A binder for this DUF4890 domain-containing protein has to cover hydrophobic side chains on a largely helical surface while accommodating the lysines, arginines and glutamates around them. Burying the former is usually favorable, but burying a charge without a partner is costly. All structures and binding effects described here were computed, and none was measured.

Target: MKKLLSIAFAAALTVGVASAQETKPAERDYFIAKNVTESIVKSLTEKLALTKPQQDSIAKHVLISAKQETDILEAQGVAIKTKREQQEANLKARTAKVKTFLTKEQLDKWAKISKEEEEEEN

Starting nanobody (VHH): QVQLAESGGGLVQAGGSLRLSCAASGRTSDLYRMGWFRQAPGKERDFVAGISVLDGDTYYADSVKGRFTITRDNYKNTLYLQMDSLKPEDTAVYYCKGLEFRLRDVTPLPVWGQGTLVTVSS

Predicted complex (target, then binder):
């Protein structure tokens, strides 16, 4: 049973796959995690007016979480339900850690923006 | 809602060139285009090229290094893939991938375009 990431790859496996050299997983995984991290830090800075020290601290910890996300999604032999639970825990931990670097005023703004995002989705 | 639209695919002789574009529309303030993926018939969707949001570093699959060039035009909200020295094995549907940031979960969500077909004949 293939995962959500694997759905994007599901058409793939033929005898001809050997002729297609895969992107080295470590380079691809690092690039993905780096871009996720940069996107998050840029967006948080714009929404919450982060200081440079906050940006640096958040980037360090978010990168670790983004690498963990890749490991979870690519794990072999793990049920989809289990991967979903692991990723939910990963995102909860990421969110909790990011909030530890914020001021009270930034946290209040976070709550307001998050409520607005939820309302837009409904 | 954010949408990505690829263009520039088509039929080309081996050794030829094509330039793909990925235009973003909708709520683009929280959207970042990361790169290009491709899916050949019977194969998994595979990484082709990416560009780092902050420092502009580029990353390429080994199979395309030296032949493909990724660029970003932030003014036009457009990601480009210049494909030179095309080979029959480059035949695939090419997808642009971006990330849409949501503050609630401190995670970007992937957004894919619908794809553009590139066919390279012998």
């Amino acid at each position: 049973m293939k995962k959500l990431l694997s759905i994007a790859f599901a058409a793939a496996l033929t005898v001809g796959v050997a002729s297609a050299q895969e992107t080295k997983p470590a380079e691809r995984d690092y690039f993905i995690a780096k871009n996720v991290t940069e996107s998050i830090v840029k967006s948080l800075t714009e929404k919450l007016a982060l200081t440079k020290p906050q940006q640096d601290s958040i980037a360090k910890h978010v990168l670790i979480s983004a690498k963990q996300e890749t490991d979870i999604l690519e794990a072999q032999g793990v049920a989809i339900k289990t991967k979903r639970e692991q990723q939910e825990a990963n995102l909860k931990a990421r969110t909790a850690k990011v909030k530890t670097f914020l001021t009270k005023e930034q946290l209040d703004k976070w709550a307001k923006i998050s409520k607005e995002e939820e309302e837009e989705e409904n | 809602q954010v949408q990505l639209a690829e263009s520039g695919g088509g039929l080309v002789q081996a050794g030829g060139s094509l330039r793909l574009s990925c235009a973003a529309s909708g709520r683009t303030s929280d959207l970042y285009r990361m790169g290009w993926f491709r899916q050949a018939p019977g194969k998994e969707r595979d990484f082709v090229a990416g560009i780092s949001v902050l420092d502009g570093d580029t990353y390429y699959a080994d199979s395309v290094k030296g032949r493909f060039t990724i660029t970003r035009d932030n003014y036009k909200n457009t990601l480009y893939l210049q494909m030179d020295s095309l080979k029959p094995e480059d035949t695939a549907v090419y997808y642009c991938k971006g990330l849409e940031f949501r503050l609630r979960d401190v995670t970007p969500l992937p957004v894919w375009g619908q794809g553009t077909l590139v066919t390279v004949s012998s």

Numbering runs sequentially along each chain, without an antibody scheme. The starting design, the first lead, placed CDR2 near target K34 and E38, CDR1 near target S39 and K42, and CDR3 across target I40, R94 and W110.

## Variant 1: Y59R/R104T

Binder Y59 in CDR2 lay against target F31 and hydrogen-bonded to K34, while binder R104 in CDR3 engaged target E117 and E121. With Y59R/R104T, binding was expected to fall below that of the current lead. No reliable pose emerged, though losing an aromatic contact or a salt bridge could have contributed.

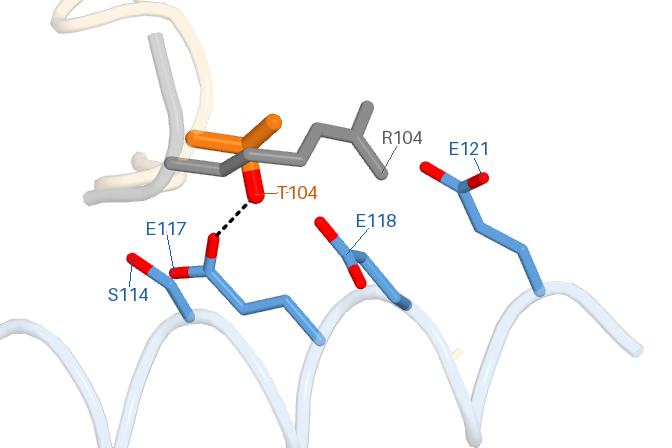
R104T near target S114, E117, E118 and E121, with the old side chain gray, the new one orange and target residues blue. These views use one predicted model apiece and draw its polar contacts as dashes; the text goes by what most predictions agree on, which may be fewer bonds.

## Variant 2: R27Y/L54Y/F101M

Binder R27 in CDR1 paired with target E120, L54 in CDR2 touched target E38, and F101 in CDR3 covered target I40, S43, L44 and K47. The variant behaved as an improved binder in the prediction and became the current lead. Y27 had no stable contact, Y54 added a backbone hydrogen bond to target E38, and M101 kept only target I40 and S43. No single change could be credited.

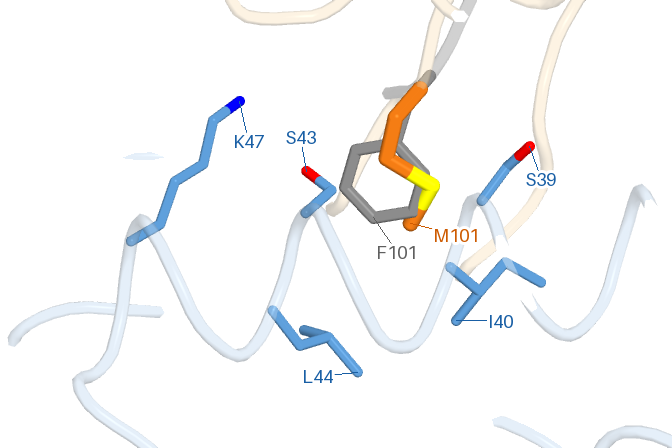
F101M beside target I40, S43, L44 and K47.

## Variant 3: Y54L/P108V

Binder Y54 rested on target E38, and P108 in CDR3 on target V36 and I40. Predicted target engagement improved with Y54L/P108V, and both changes were carried forward. The restored leucine also reached target K42, while V108 kept proline's partners. Binder L103 regained packing against target W110, and binder R104 paired with target E117, although other contacts disappeared. Replacing proline may have let CDR3 settle differently, but that change was not isolated.

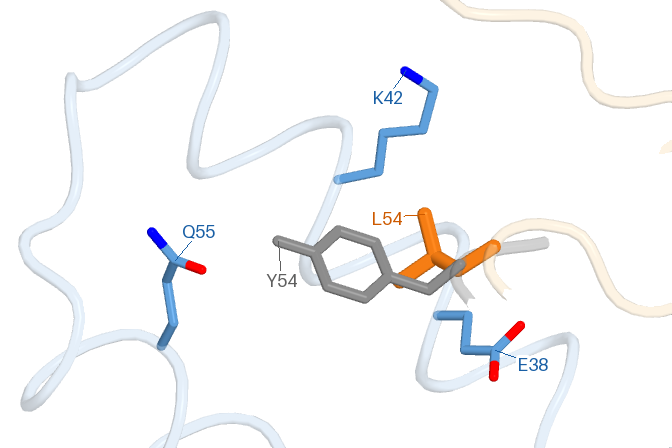
Y54L with target E38, K42 and Q55.

## Variant 4: S29L/Y32K/D105E

In CDR1, S29 grazed target E46 and Y32 covered target S39 and K42; in CDR3, D105 made a backbone hydrogen bond with target T95. Against the current lead, this variant lost heavily on predicted binding. It could not be placed confidently, so repulsion between the new lysine and target K42 was only a possibility.

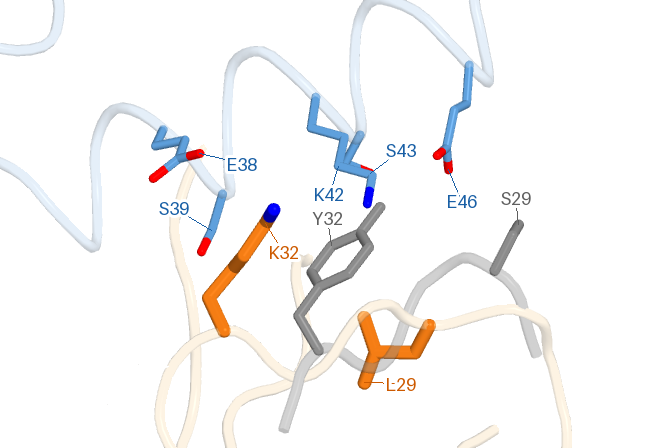
Y32K and S29L near target S39, K42 and E46.

## Variant 5: L54F/R102D/T107I

Binder L54 contacted target E38 and K42. In CDR3, R102 skimmed target E117 and E121, and T107 touched target L91. Together the changes seemed highly unfavorable to computed binding and were dropped. There was no dependable pose, although an aspartate near those glutamates might have been repelled.

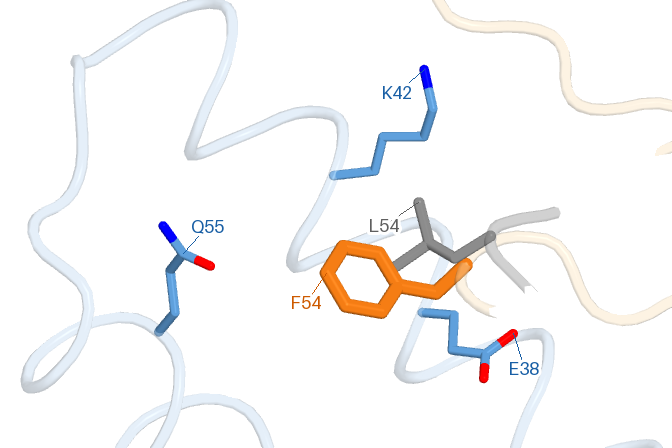
L54F alongside target E38, K42 and Q55.

## Variant 6: V106F

Binder V106 in CDR3 sat among target I40, R94, T95 and W110. With V106F swapped in, the nanobody was predicted to bind much like the current lead, so valine stayed. Phenylalanine kept the backbone hydrogen bond to target R94 and also reached target L44 and V98. The site apparently had room for a ring without rewarding it.

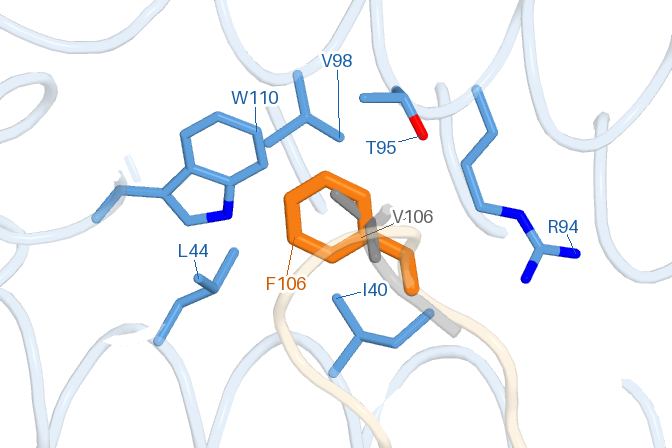
V106F among target I40, L44, R94, T95, V98 and W110.

## Variant 7: M101F

Binder M101 now touched target I40, S43 and L44. Once M101F restored the original residue, binding was expected to rise greatly, and this became the current lead. The ring extended to target K47, while binder Y32 gained a hydrogen bond to target S43 and binder L99 met target V36. A broad, rigid ring probably covered this helix face, including the lysine's hydrocarbon stem, better than flexible methionine.

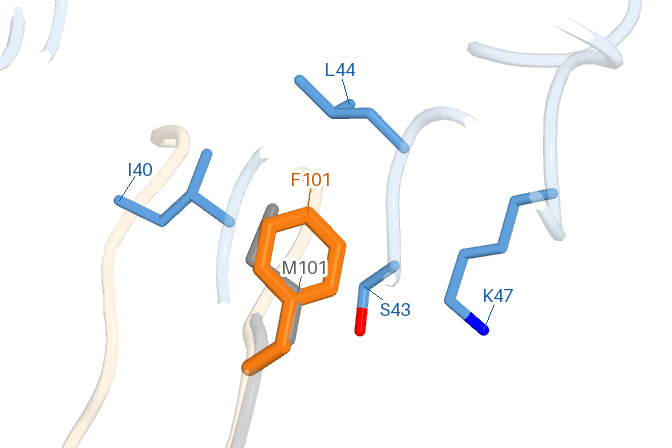
M101F against target I40, S43, L44 and K47.

## Variant 8: I51L/L54K

In CDR2, I51 and L54 made backbone hydrogen bonds with target N35 and E38, respectively. In the model, I51L/L54K behaved as a severely compromised binder and was set aside. The pose moved and both bonds vanished, leaving K54 against target K42 with no salt bridge to E38. CDR2 may have lost its alignment with the helix through either change.

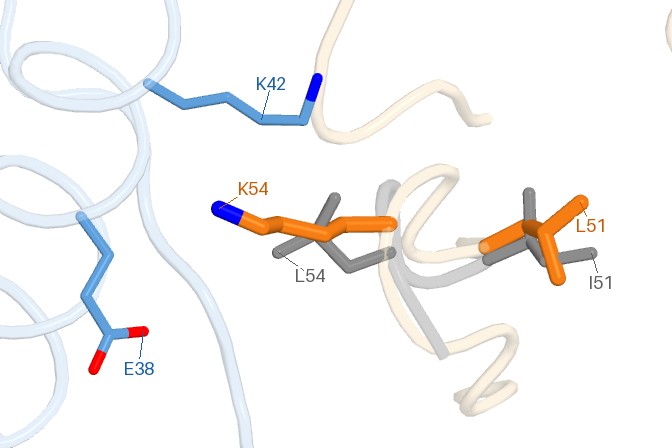
L54K and I51L near target E38 and K42, with the old binder laid onto the new pose.

## Variant 9: M34T/L54H

Binder M34 in CDR1 touched target N35, and L54 spanned target E38 and K42. The computed effect on target engagement was an improvement, making this the current lead. T34 still met target N35, and H54 kept the packing and backbone bond at target E38 but left K42. More polar side chains may have suited this polar patch, though the contacts gave no clear explanation.

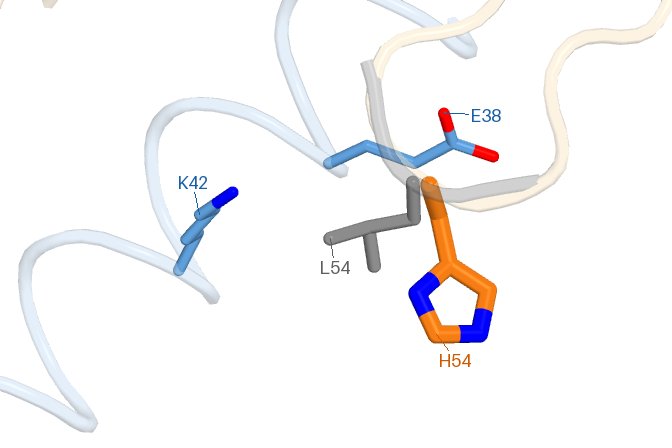
L54H next to target E38 and K42.

## Variant 10: D55N

Binder D55 in CDR2 formed a salt bridge with target K34 but lay near the like charge of target E38. D55N likely tied with the current lead on predicted binding and was not kept. Asparagine made no lasting contact, and binder D57 also lost its bridge to target K34. Lost attraction and relieved repulsion may have cancelled.

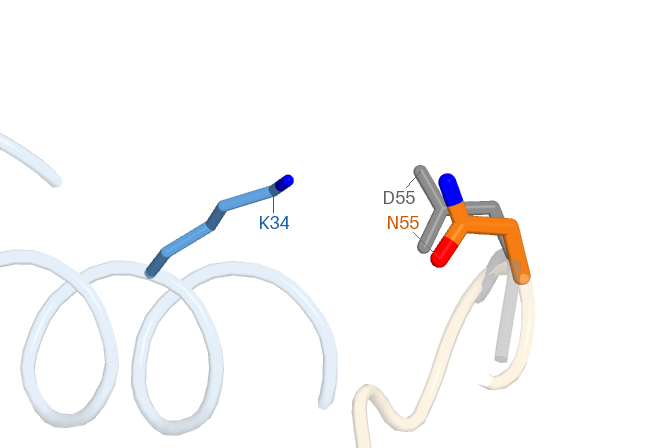
D55N and target K34.

## Variant 11: R104S/T107W

Binder R104 formed salt bridges with target E117 and E121, and T107 leaned on target L91. Placed in the current lead, these changes appeared very unfavorable to modelled binding and were discarded. S104 hydrogen-bonded to target E117, while W107 kept target L91 and added a hydrogen bond to E69. These bonds may not have replaced the arginine's charge pairing, but tryptophan's bulk could also have mattered.

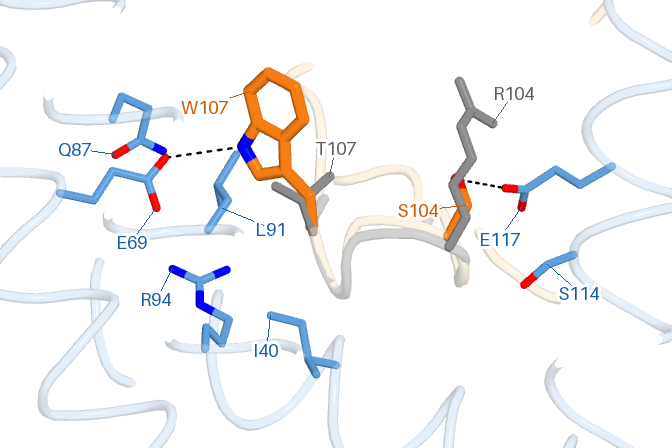
R104S and T107W with target E69, L91, R94 and E117.

## Variant 12: V53L/L103W

Binder V53 in CDR2 made backbone hydrogen bonds with target N35 and E38, and L103 in CDR3 nestled against target W110 and I113. Swapping in V53L/L103W gave a weaker predicted binder, so the lead stood. W103 spread to further target residues, including L44 and L48, but L53 lost the bond to target N35 and binder F101 lost target K47. The tryptophan possibly competed with F101 for space.

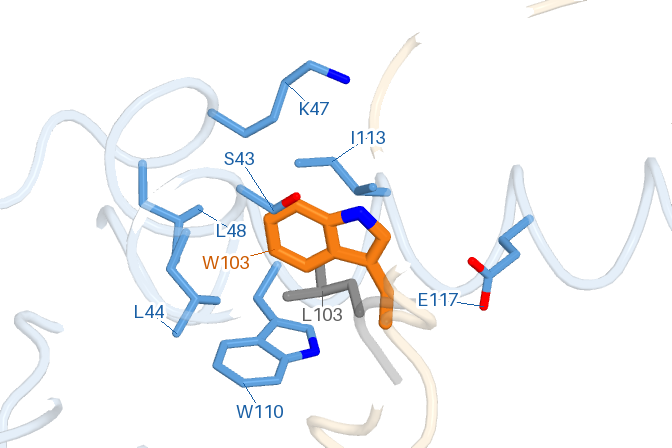
L103W amid target L44, K47, L48, W110 and I113.

## Variant 13: I51L/S52K/V53F

Binder I51 and V53 both had backbone bonds to target N35, while S52 between them touched target F31 and hydrogen-bonded to E38. With all three changed, binding was expected to drop far below the current lead. The nanobody shifted, and these positions lost their hydrogen bonds. The added bulk plausibly prevented CDR2 from approaching the helix as before.

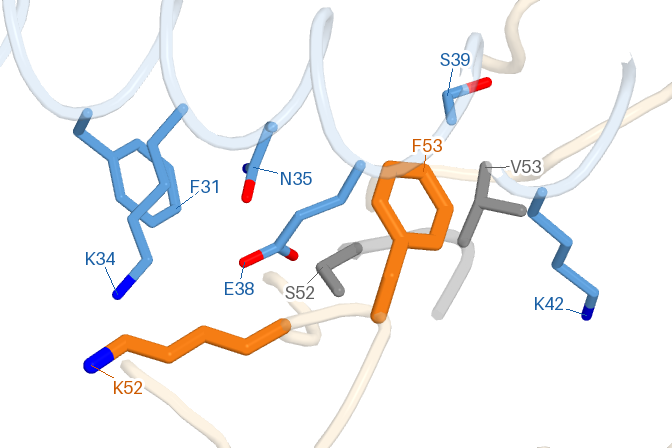
V53F and S52K near target F31, N35, E38 and S39.

## Variant 14: D30H/L99H/L103I

Binder D30 in CDR1 hydrogen-bonded to target S43 and paired with K47. In CDR3, L99 touched target V36, and L103 target W110 and I113. The variant was modelled as a poorer binder and was not adopted. H99 gained a hydrogen bond to target S39 and I103 packed more widely, but H30 only brushed target K47. Losing the aspartate's interactions may have outweighed those additions.

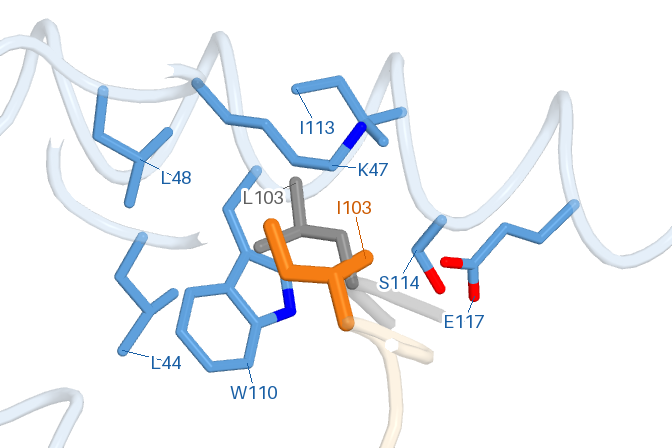
L103I beside target L44, L48, W110 and I113.

## Variant 15: S52W/H54N

Binder S52 and H54 both engaged target E38, with the serine also against target F31. Predicted target engagement was sharply reduced relative to the current lead. N54 kept histidine's contacts, whereas W52 lay on target F31 and K34 without the bond to E38. The pose moved, and binder D57 lost its salt bridge, suggesting too little room for tryptophan, though neither change was tested alone.

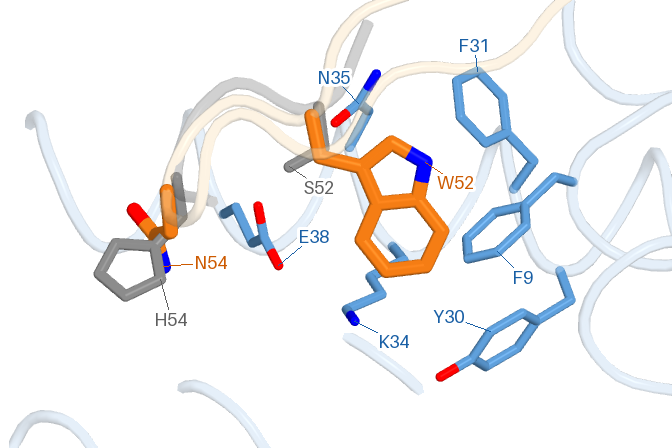
S52W and H54N with target F31, K34, N35 and E38.

## Variant 16: S29L/L99M

Binder S29 scarcely reached target E46, and L99 rested on target V36. Against the current lead, S29L/L99M was predicted to lose by a wide margin. Neither new residue held a contact, and in the altered pose binder D30 lost target S43 and K47. Why these modest changes moved the binder was unclear.

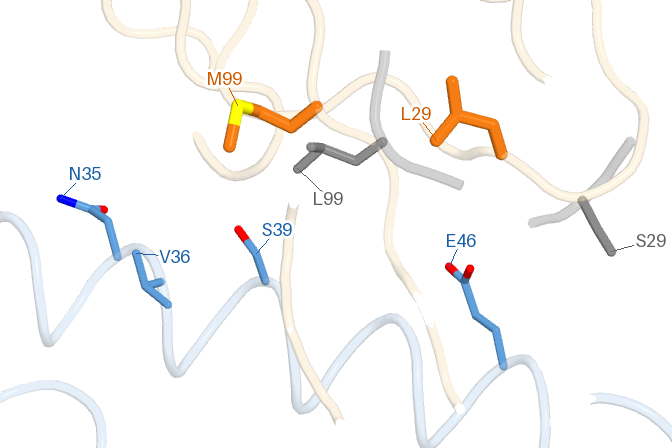
L99M and S29L near target N35, V36, S39 and E46.

## What the predictions favor

The best design was variant 9, carrying R27Y/M34T/L54H/P108V. It had a confidently modelled interface and was predicted to bind far better than the start.

Final sequence: QVQLAESGGGLVQAGGSLRLSCAASGYTSDLYRTGWFRQAPGKERDFVAGISVHDGDTYYADSVKGRFTITRDNYKNTLYLQMDSLKPEDTAVYYCKGLEFRLRDVTVLPVWGQGTLVTVSS

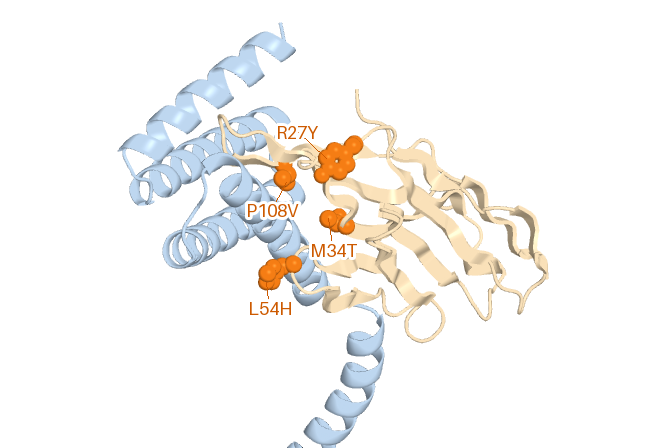
The final complex, with the target pale blue, the binder pale orange and side chains that differ from the start as orange spheres.

The clearest predicted preference was for phenylalanine over methionine at binder position 101, covering target I40, S43, L44 and K47. Around it, the predictions favored moderately sized aliphatic residues at binder L99, L103, V106 and V108. Extra contacts from larger rings at 103 or 106 came with no computed gain.

The other preferences rest on combined changes and are less certain. The favored designs kept binder D30 opposite target K47, binder R104 opposite target E117 and E121, and tyrosines at binder positions 32 and 59. In CDR2 they kept I51, a small S52 and V53, hydrogen-bonded along target N35 and E38, with histidine or leucine at binder position 54. The predictions argued against crowding that stretch, placing leucine at binder position 29, removing those salt bridges, or introducing charges that match their target neighbors.